The target is a DUF5412 domain-containing protein from Bacillales.

Target sequence: MPEGEFFKQAISPNKTYTINFYKINGGATTDFSIRGELLNNKTQEKKNIYWEYGTDHVKASWIDDHTVVINSHKLDVRKDTYDWRRE

Starting minibinder sequence: MSRSEMLRRLEGLAHRKFYGRGYERLYRHVLKRIRRAVAVAEPNEANFREFAGEIRRLAAIPLN

Co-folded model of the target and the binder:
Amino acid sequence: MPEGEFFKQAISPNKTYTINFYKINGGATTDFSIRGELLNNKTQEKKNIYWEYGTDHVKASWIDDHTVVINSHKLDVRKDTYDWRRE
Amino acid sequence: MSRSEMLRRLEGLAHRKFYGRGYERLYRHVLKRIRRAVAVAEPNEANFREFAGEIRRLAAIPLN
């Protein structure tokens, strides 16, 4: 099971890809984290492509079947990732 | 457990989990939160374990 609670899904225009978003609760020493997991619907392969910290919400808008804008980050899901932890 | 000991243990944990692993922004943020939390919490083993658990959960979020 991936760490976190599923709370949102974004499916690409031609349904090649699905992104599942999971929220990890914070506490006294940590804040909310968001993990975005990409599923290739044709191959069933999965990978994490998006990690955000300090928010509990996501806006995801697909530009085409392989390009998504998540919050302010434009990703070609075939080659790009975003990880707040390393920024 | 003293407040100083609790602080040292939690900062040590954060260091082991994040320092030198490319998580510099997260490491600095967690240190700041640890210092705030320890300043107001009762310094005991139960609260240490709660805070340590939060840090370990954050460190366990999957990489690619």

All structures and outcomes described here are computed predictions that have not been checked by experiment.

## Step 1: Glu54 to Arg

Mutating the binder's Glu54 to Arg, in helix 3, was predicted to worsen binding, so the starting design remained the reference, the best design so far. Glu54 had rested against target Gly27 and Ala28, hydrogen bonding to the Ala28 and Thr29 backbone and the Thr29 side chain. The variant could not be placed reliably on the target, probably because arginine cannot accept hydrogen bonds as a carboxylate does.

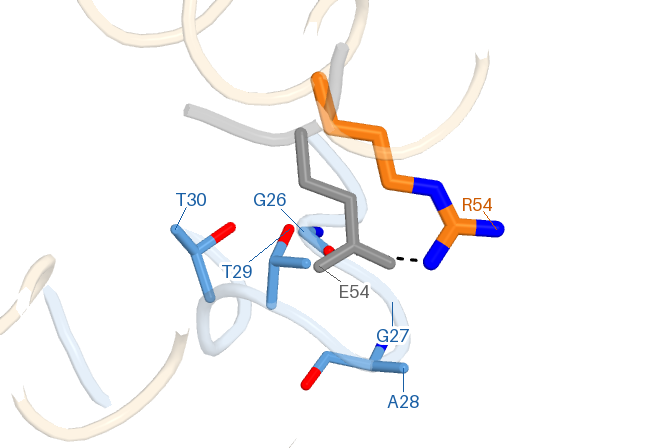
Glu54 to Arg beside target Gly26 through Thr30, with the old side chain gray, the new one orange and target residues blue. Each close-up shows one of several predicted models, with close polar atoms joined by dashes; some don't hold up in repeat predictions, and the text doesn't count them.

## Step 2: Leu63 to Ala

With Leu63 to Ala, in its C-terminal loop, the binder was predicted to bind better, and this became the reference. Leucine had only grazed target Asn48, Trp51, Asp83, Arg85 and Arg86; alanine still brushed Trp51, Arg85 and Arg86. Removing poorly used bulk may have let the tail settle more easily.

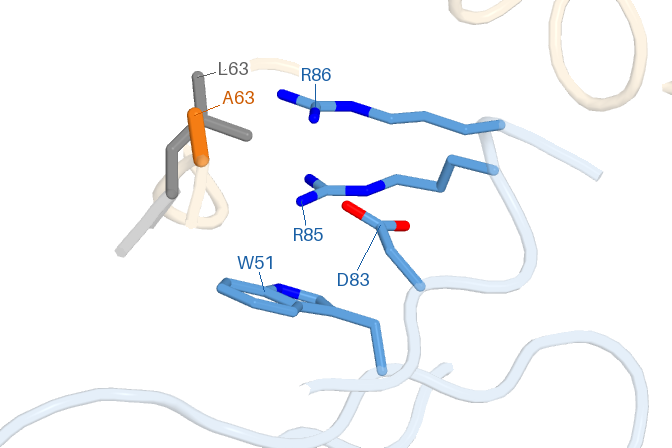
Leu63 to Ala, with target Trp51, Asp83, Arg85 and Arg86.

## Step 3: Tyr23 to Arg

Tyr23 to Arg, in the loop after binder helix 1, made predicted binding far worse and was dropped. Tyrosine had lain against target Arg85 and Arg86 and hydrogen bonded to Arg85. The variant gave no dependable complex, plausibly because it traded an aromatic surface for a positive charge beside those arginines.

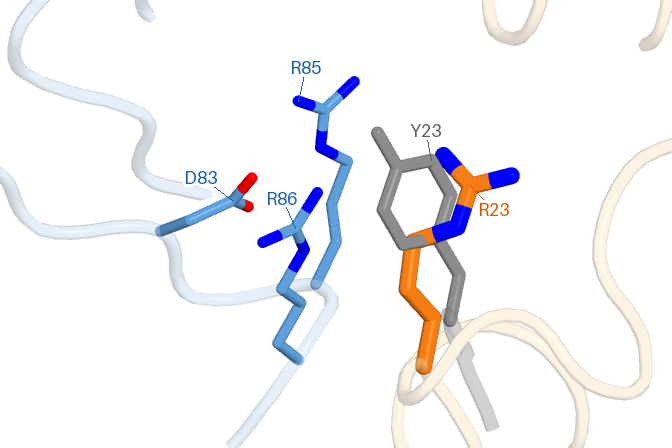
Tyr23 to Arg, overlaid on the earlier design's pose, with target Asp83, Arg85 and Arg86.

## Step 4: Arg25 to Ile and Ile61 to Val

A binder combining Arg25 to Ile in helix 2 with Ile61 to Val in the tail was predicted to bind worse, and neither mutation was kept. Ile25 retained arginine's contact with target Glu87 but lost Trp84. Val61 preserved the packing against target Ile24 and the backbone hydrogen bond to Arg85, and also met Trp51. Losing Trp84 is a possible cause, though this step did not separate the mutations.

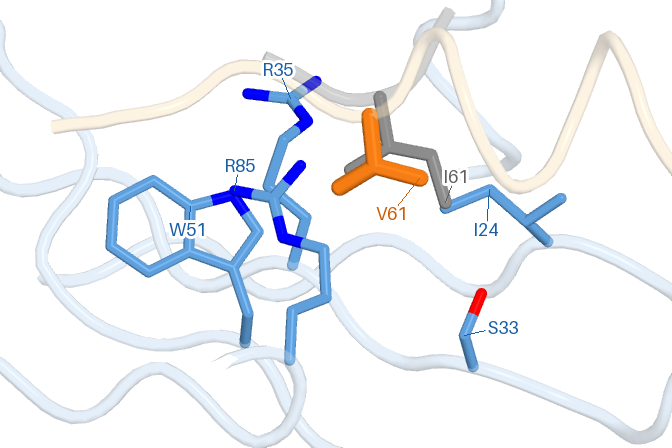
Ile61 to Val among target Ile24, Ser33, Arg35, Trp51 and Arg85.

## Step 5: Phe51 to Val

Predicted binding was far worse after Phe51 to Val in binder helix 3, so phenylalanine stayed. Its ring had covered target Ala28 and Thr29, and without it the binder's placement became uncertain. Valine is probably too short to reach this loop, and it also suits a helix less well.

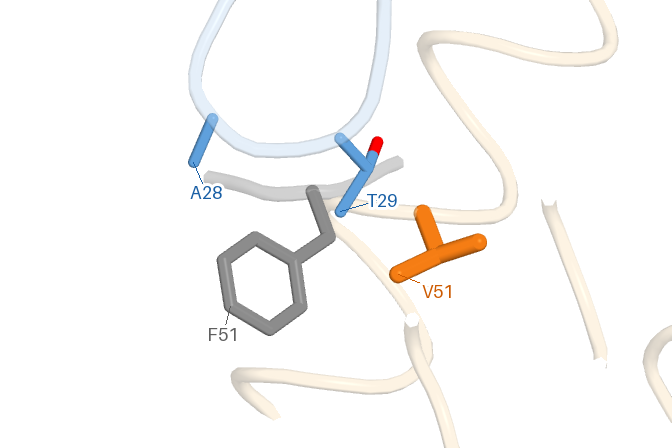
Phe51 to Val beside target Ala28 and Thr29.

## Step 6: Pro62 to Ser

The tail mutation Pro62 to Ser gave a binder predicted to bind worse and was set aside. Proline had contacted target Arg35 while its backbone hydrogen bonded to Trp51 and Arg85; serine engaged only Arg85. Binder Ile61 lost its backbone bond to Arg85, although binder Arg25 and Leu26 gained such bonds. Proline's rigidity may help hold the tail against the target's strands.

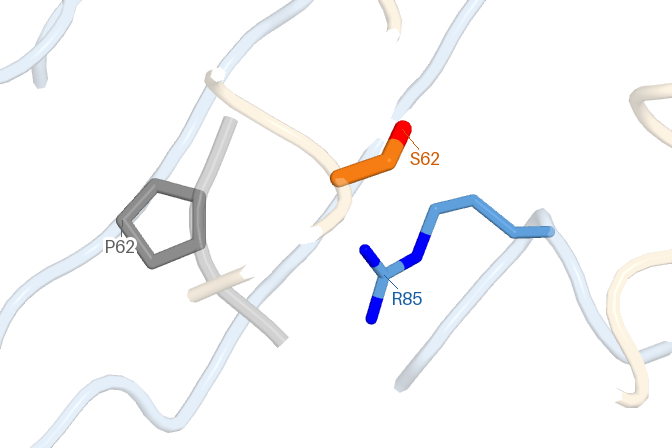
Pro62 to Ser near target Arg85, with the old binder overlaid on the new pose.

## Step 7: Ile61 to Asp

Ile61 to Asp, also in the tail, left the binder predicted to bind far worse, and the reference stood. Isoleucine had leaned on target Ile24, its backbone bonded to Arg85. No trustworthy arrangement emerged with aspartate. Since valine had preserved these contacts in step 4, the likely problem was putting a charge against a hydrophobic partner.

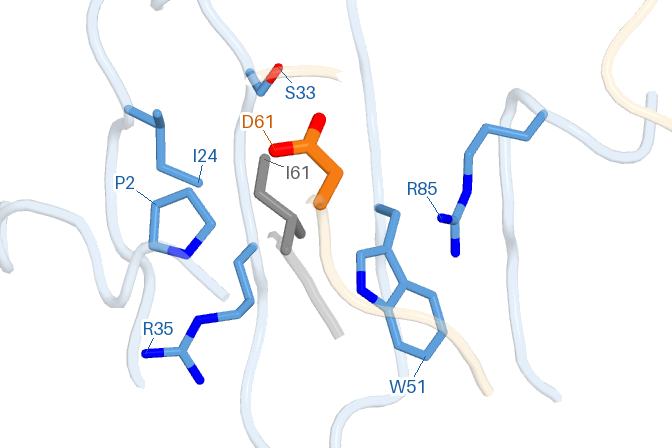
Ile61 to Asp, with target residues including Ile24, Arg35, Trp51 and Arg85.

## Step 8: Arg25 to Gln

Changing binder Arg25 to Gln in helix 2 was predicted to worsen binding, and arginine was retained. Glutamine stayed against target Trp84 but no longer reached Glu87. Being shorter and neutral, it presumably gave up both reach and attraction to that acidic residue.

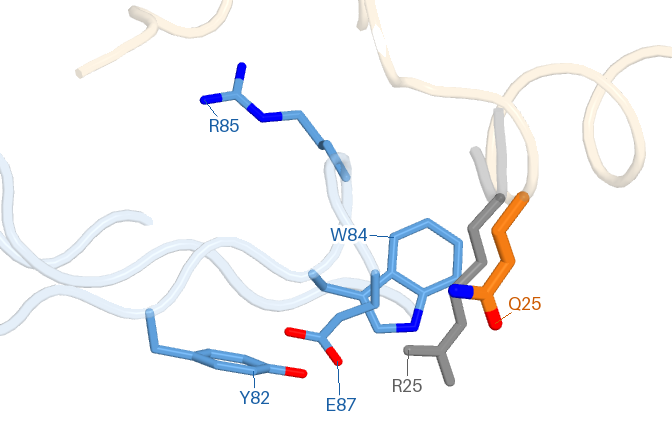
Arg25 to Gln, with target Tyr82, Trp84, Arg85 and Glu87.

## Step 9: Glu54 to Val and Asn64 to Gln

Together, Glu54 to Val in helix 3 and Asn64 to Gln at the binder's C terminus made predicted binding far worse, and the pair was discarded. Glu54 had hydrogen bonded to target Ala28 and Thr29, and Asn64 had touched target Trp51; the variant's position could not be established. Valine's side chain cannot form hydrogen bonds, making it the likelier cause, though it was not tested alone.

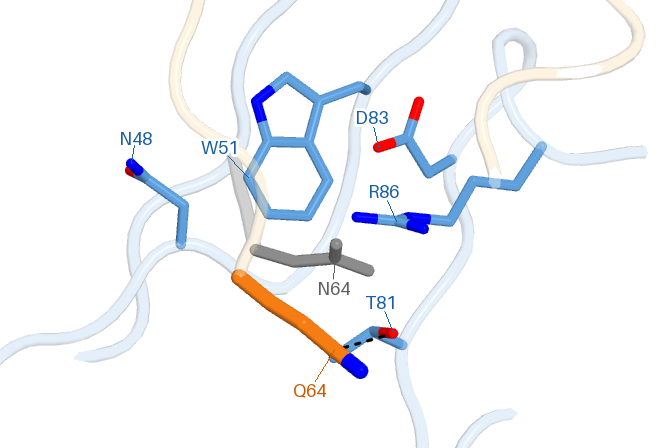
Asn64 to Gln, with target Asn48, Trp51, Thr81, Asp83 and Arg86.

## Step 10: Arg25 to Tyr

The binder carrying Arg25 to Tyr was predicted to bind worse and did not replace the reference. Tyrosine, like glutamine, met target Trp84 but missed Glu87. Of the side chains tried here, only arginine contacted both, suggesting that its length and charge suit this mixed aromatic and acidic site.

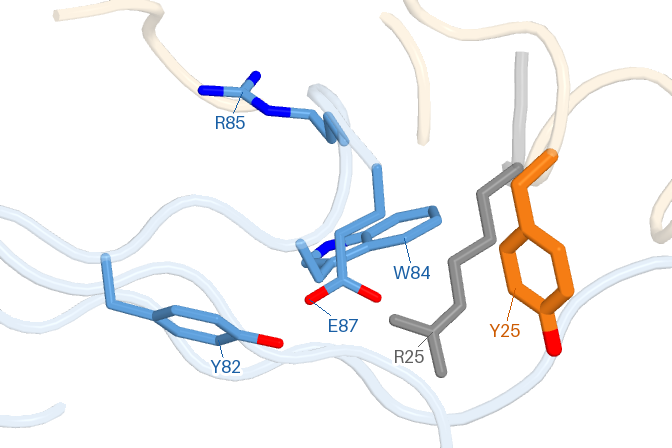
Arg25 to Tyr beside target Tyr82, Trp84, Arg85 and Glu87.

## Step 11: Arg21 to Asn

Arg21 to Asn, in binder helix 1, brought better predicted binding and was carried forward. Arginine had made no consistent target contact, and asparagine merely skimmed Arg86. Elsewhere, binder Leu26 gained a backbone-to-backbone hydrogen bond with target Arg85, and binder His29 left target Tyr53 for Trp84. Binder Arg33 gained contact with target Asp31 while losing its bond to the Ala28 backbone. The benefit may have come from these shifts, or from having less positive charge near the target's arginines.

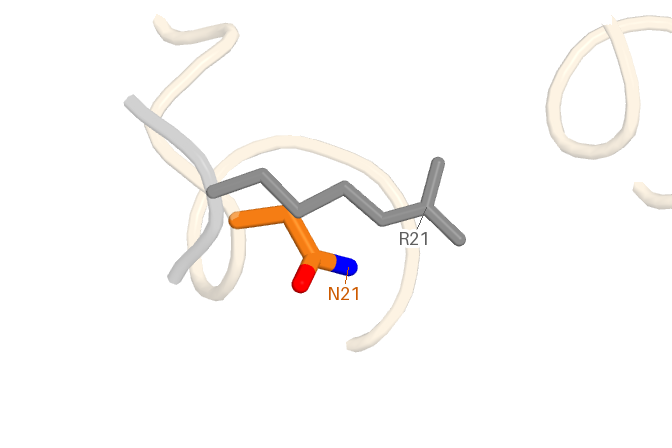
Arg21 to Asn, with no target residue near enough to be drawn.

## Step 12: Ala60 to Phe

After Ala60 to Phe, at the end of helix 3, the binder was predicted to bind far worse, so alanine stayed. Alanine had sat against target Pro2, whereas phenylalanine met Met1 and Glu3 instead. Binder Asn64 also lost a hydrogen bond to target Thr81. The ring may have been too bulky for this spot, though the contacts do not fully explain so large an effect.

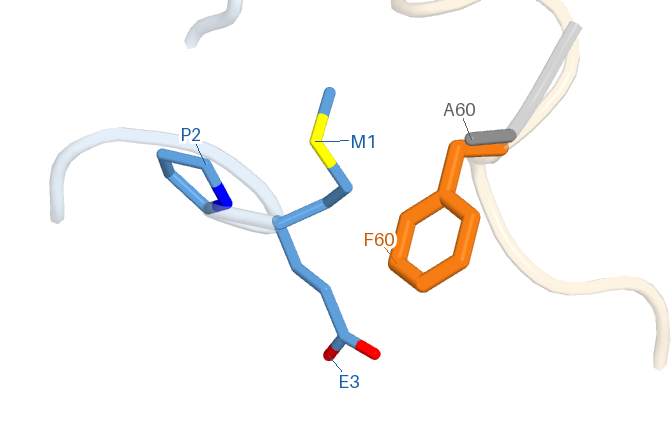
Ala60 to Phe beside target Met1, Pro2 and Glu3.

## Step 13: Val30 to Leu

Val30 to Leu, in binder helix 2, was predicted to make binding far worse and was not kept. Valine had lightly touched target Thr29 and Tyr53; leucine was similarly marginal against Thr29 and Thr30. Binder Leu26 lost its packing with target Tyr53. Binder His29 returned to Tyr53, and binder Arg33 exchanged target Asp31 for the Ala28 backbone. The larger side chain may have disturbed how the whole helix was seated.

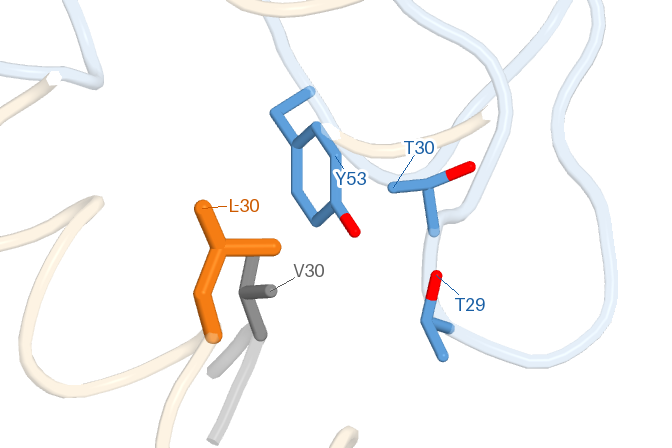
Val30 to Leu, with target Thr29, Thr30 and Tyr53.

## Step 14: Glu54 to Asp

Shortening binder Glu54 to Asp gave far worse predicted binding, leaving the reference unchanged. Aspartate kept the hydrogen bonds to target Ala28 and Thr29, but its packing moved from Gly27 and Ala28 to Gly26 and Gly27. Binder Tyr23 and Leu26 lost their bonds to target Arg85, and binder Arg33 lost its bond to Gly27. New contacts, including a bond from Tyr23 to target Arg86, apparently did not compensate. Holding the same loop with a shorter side chain probably pulled the binder out of register.

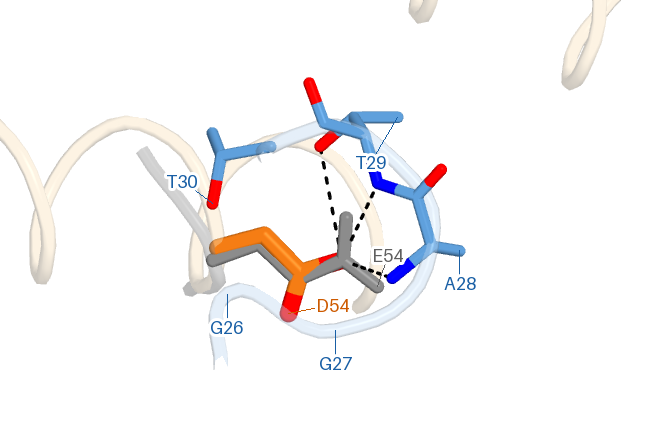
Glu54 to Asp beside target Gly26 through Thr30.

## Step 15: Tyr23 to Phe

With the loop mutation Tyr23 to Phe, the binder was predicted to bind better and became the reference. The ring stayed against target Arg85 and Arg86 without tyrosine's hydrogen bond to Arg85, while binder Asn64 lost its packing with target Trp51 and its bond to Thr81. Alongside step 3, this suggests that the ring mattered and the hydroxyl was dispensable. The contacts do not explain the gain itself.

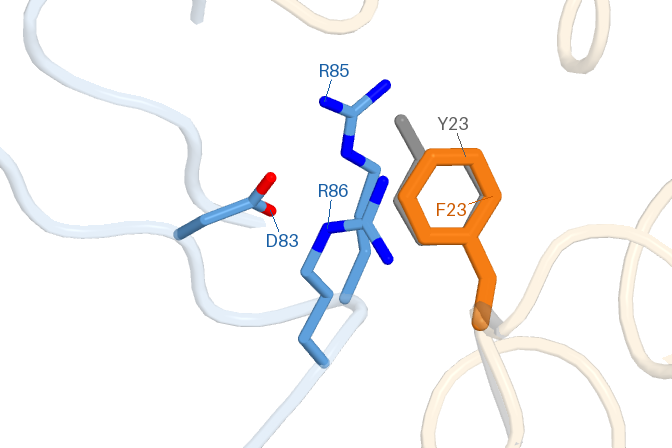
Tyr23 to Phe, with target Asp83, Arg85 and Arg86.

## Step 16: Gly22 to Phe

In the same binder loop, Gly22 to Phe was predicted to worsen binding, and glycine remained. Both residues only brushed target Arg86, so the ring added little, and binder Arg57 lost a hydrogen bond to the backbone of target Asn25. Glycine may permit a turn that phenylalanine strains.

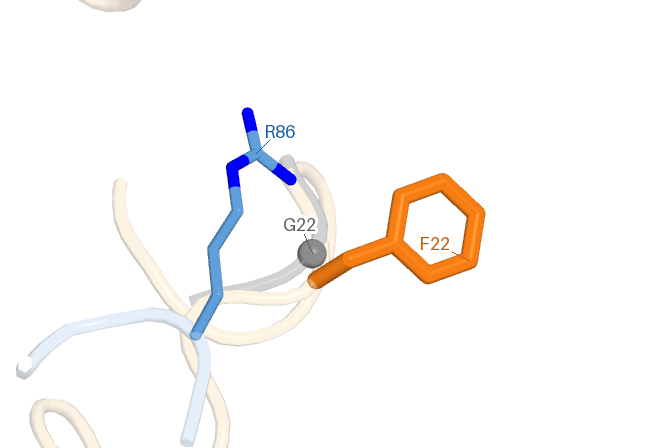
Gly22 to Phe near target Arg86.

## Step 17: Phe51 to Tyr and Leu58 to Val

Pairing Phe51 to Tyr with Leu58 to Val, both in binder helix 3, led to worse predicted binding, and neither was adopted. Tyr51 still covered target Ala28 and Thr29, while Val58 kept leucine's contact with Thr30 but lost Tyr53. The backbone bonds from binder Arg25 and Leu26 to target Arg85 also disappeared. The lost packing points toward valine, but a cost from the added hydroxyl cannot be excluded.

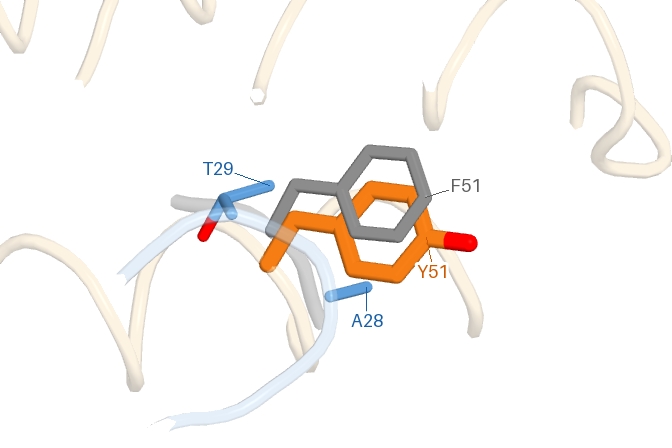
Phe51 to Tyr beside target Ala28 and Thr29.

## Step 18: Glu24 to Lys and Asn64 to Gln

A binder with Glu24 to Lys at the start of helix 2 and Asn64 to Gln in the tail was predicted to bind better, and both were kept. Where Glu24 had scarcely met target Arg85, Lys24 formed a backbone-to-backbone hydrogen bond with it. Gln64 replaced asparagine's faint contacts with target Asn48 and Trp51 with a backbone bond to Asn48. Binder Leu26 lost contact with target Trp84. Because the new bonds used the binder's backbone, the side chains may have acted indirectly, and neither mutation can be credited alone.

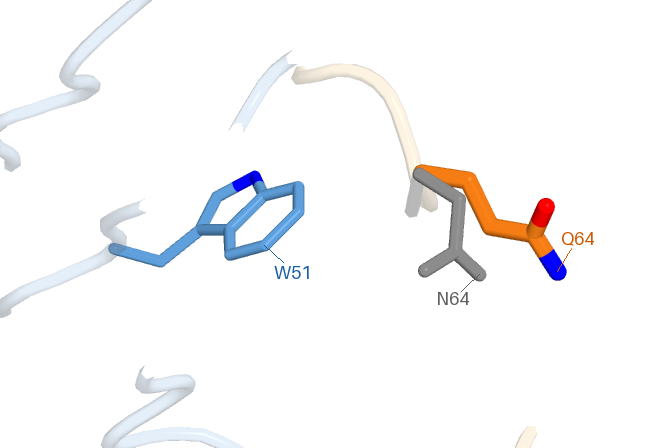
Asn64 to Gln near target Trp51.

## What this target wants from a binder

The design from step 18 was the best overall and was predicted to bind far better than the start. It carried Arg21 to Asn, Tyr23 to Phe, Glu24 to Lys, Leu63 to Ala and Asn64 to Gln.

Final sequence: MSRSEMLRRLEGLAHRKFYGNGFKRLYRHVLKRIRRAVAVAEPNEANFREFAGEIRRLAAIPAQ

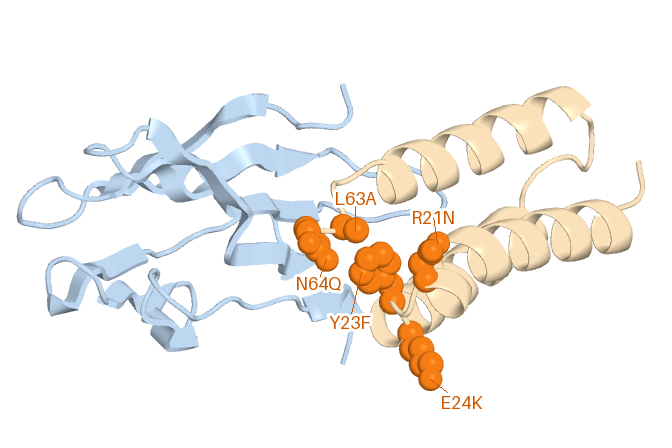
The whole final complex, with the target pale blue, the binder pale orange and side chains that differ from the start as orange spheres.

At the target loop from Gly27 to Asp31, the predictions favor glutamate at binder position 54, where both length and chemistry appeared to matter, and an aromatic ring at 51. Binder Arg33, Ile34 and Ala37 also held this loop, with Arg33 forming a salt bridge to target Asp31, but were never mutated.

Along target Trp84 through Glu87, they favor phenylalanine at binder position 23 and arginine at 25, which formed a salt bridge with Glu87 in the final model. The backbone of binder residues 24 to 26 bonded to that of target Arg85, an arrangement that seems worth preserving, as does the packing of binder Leu26 and Leu58 against target Tyr53. In the binder's tail, the predictions favor a hydrophobic residue at 61, proline at 62 and a small side chain at 63.

They argue against positive charge at binder position 23, negative charge at 61, and extra bulk at 22, 30 or 60. The predicted gains came from adjusting lightly engaged positions and removing a hydroxyl, while the side chains carrying the interface kept their size and character.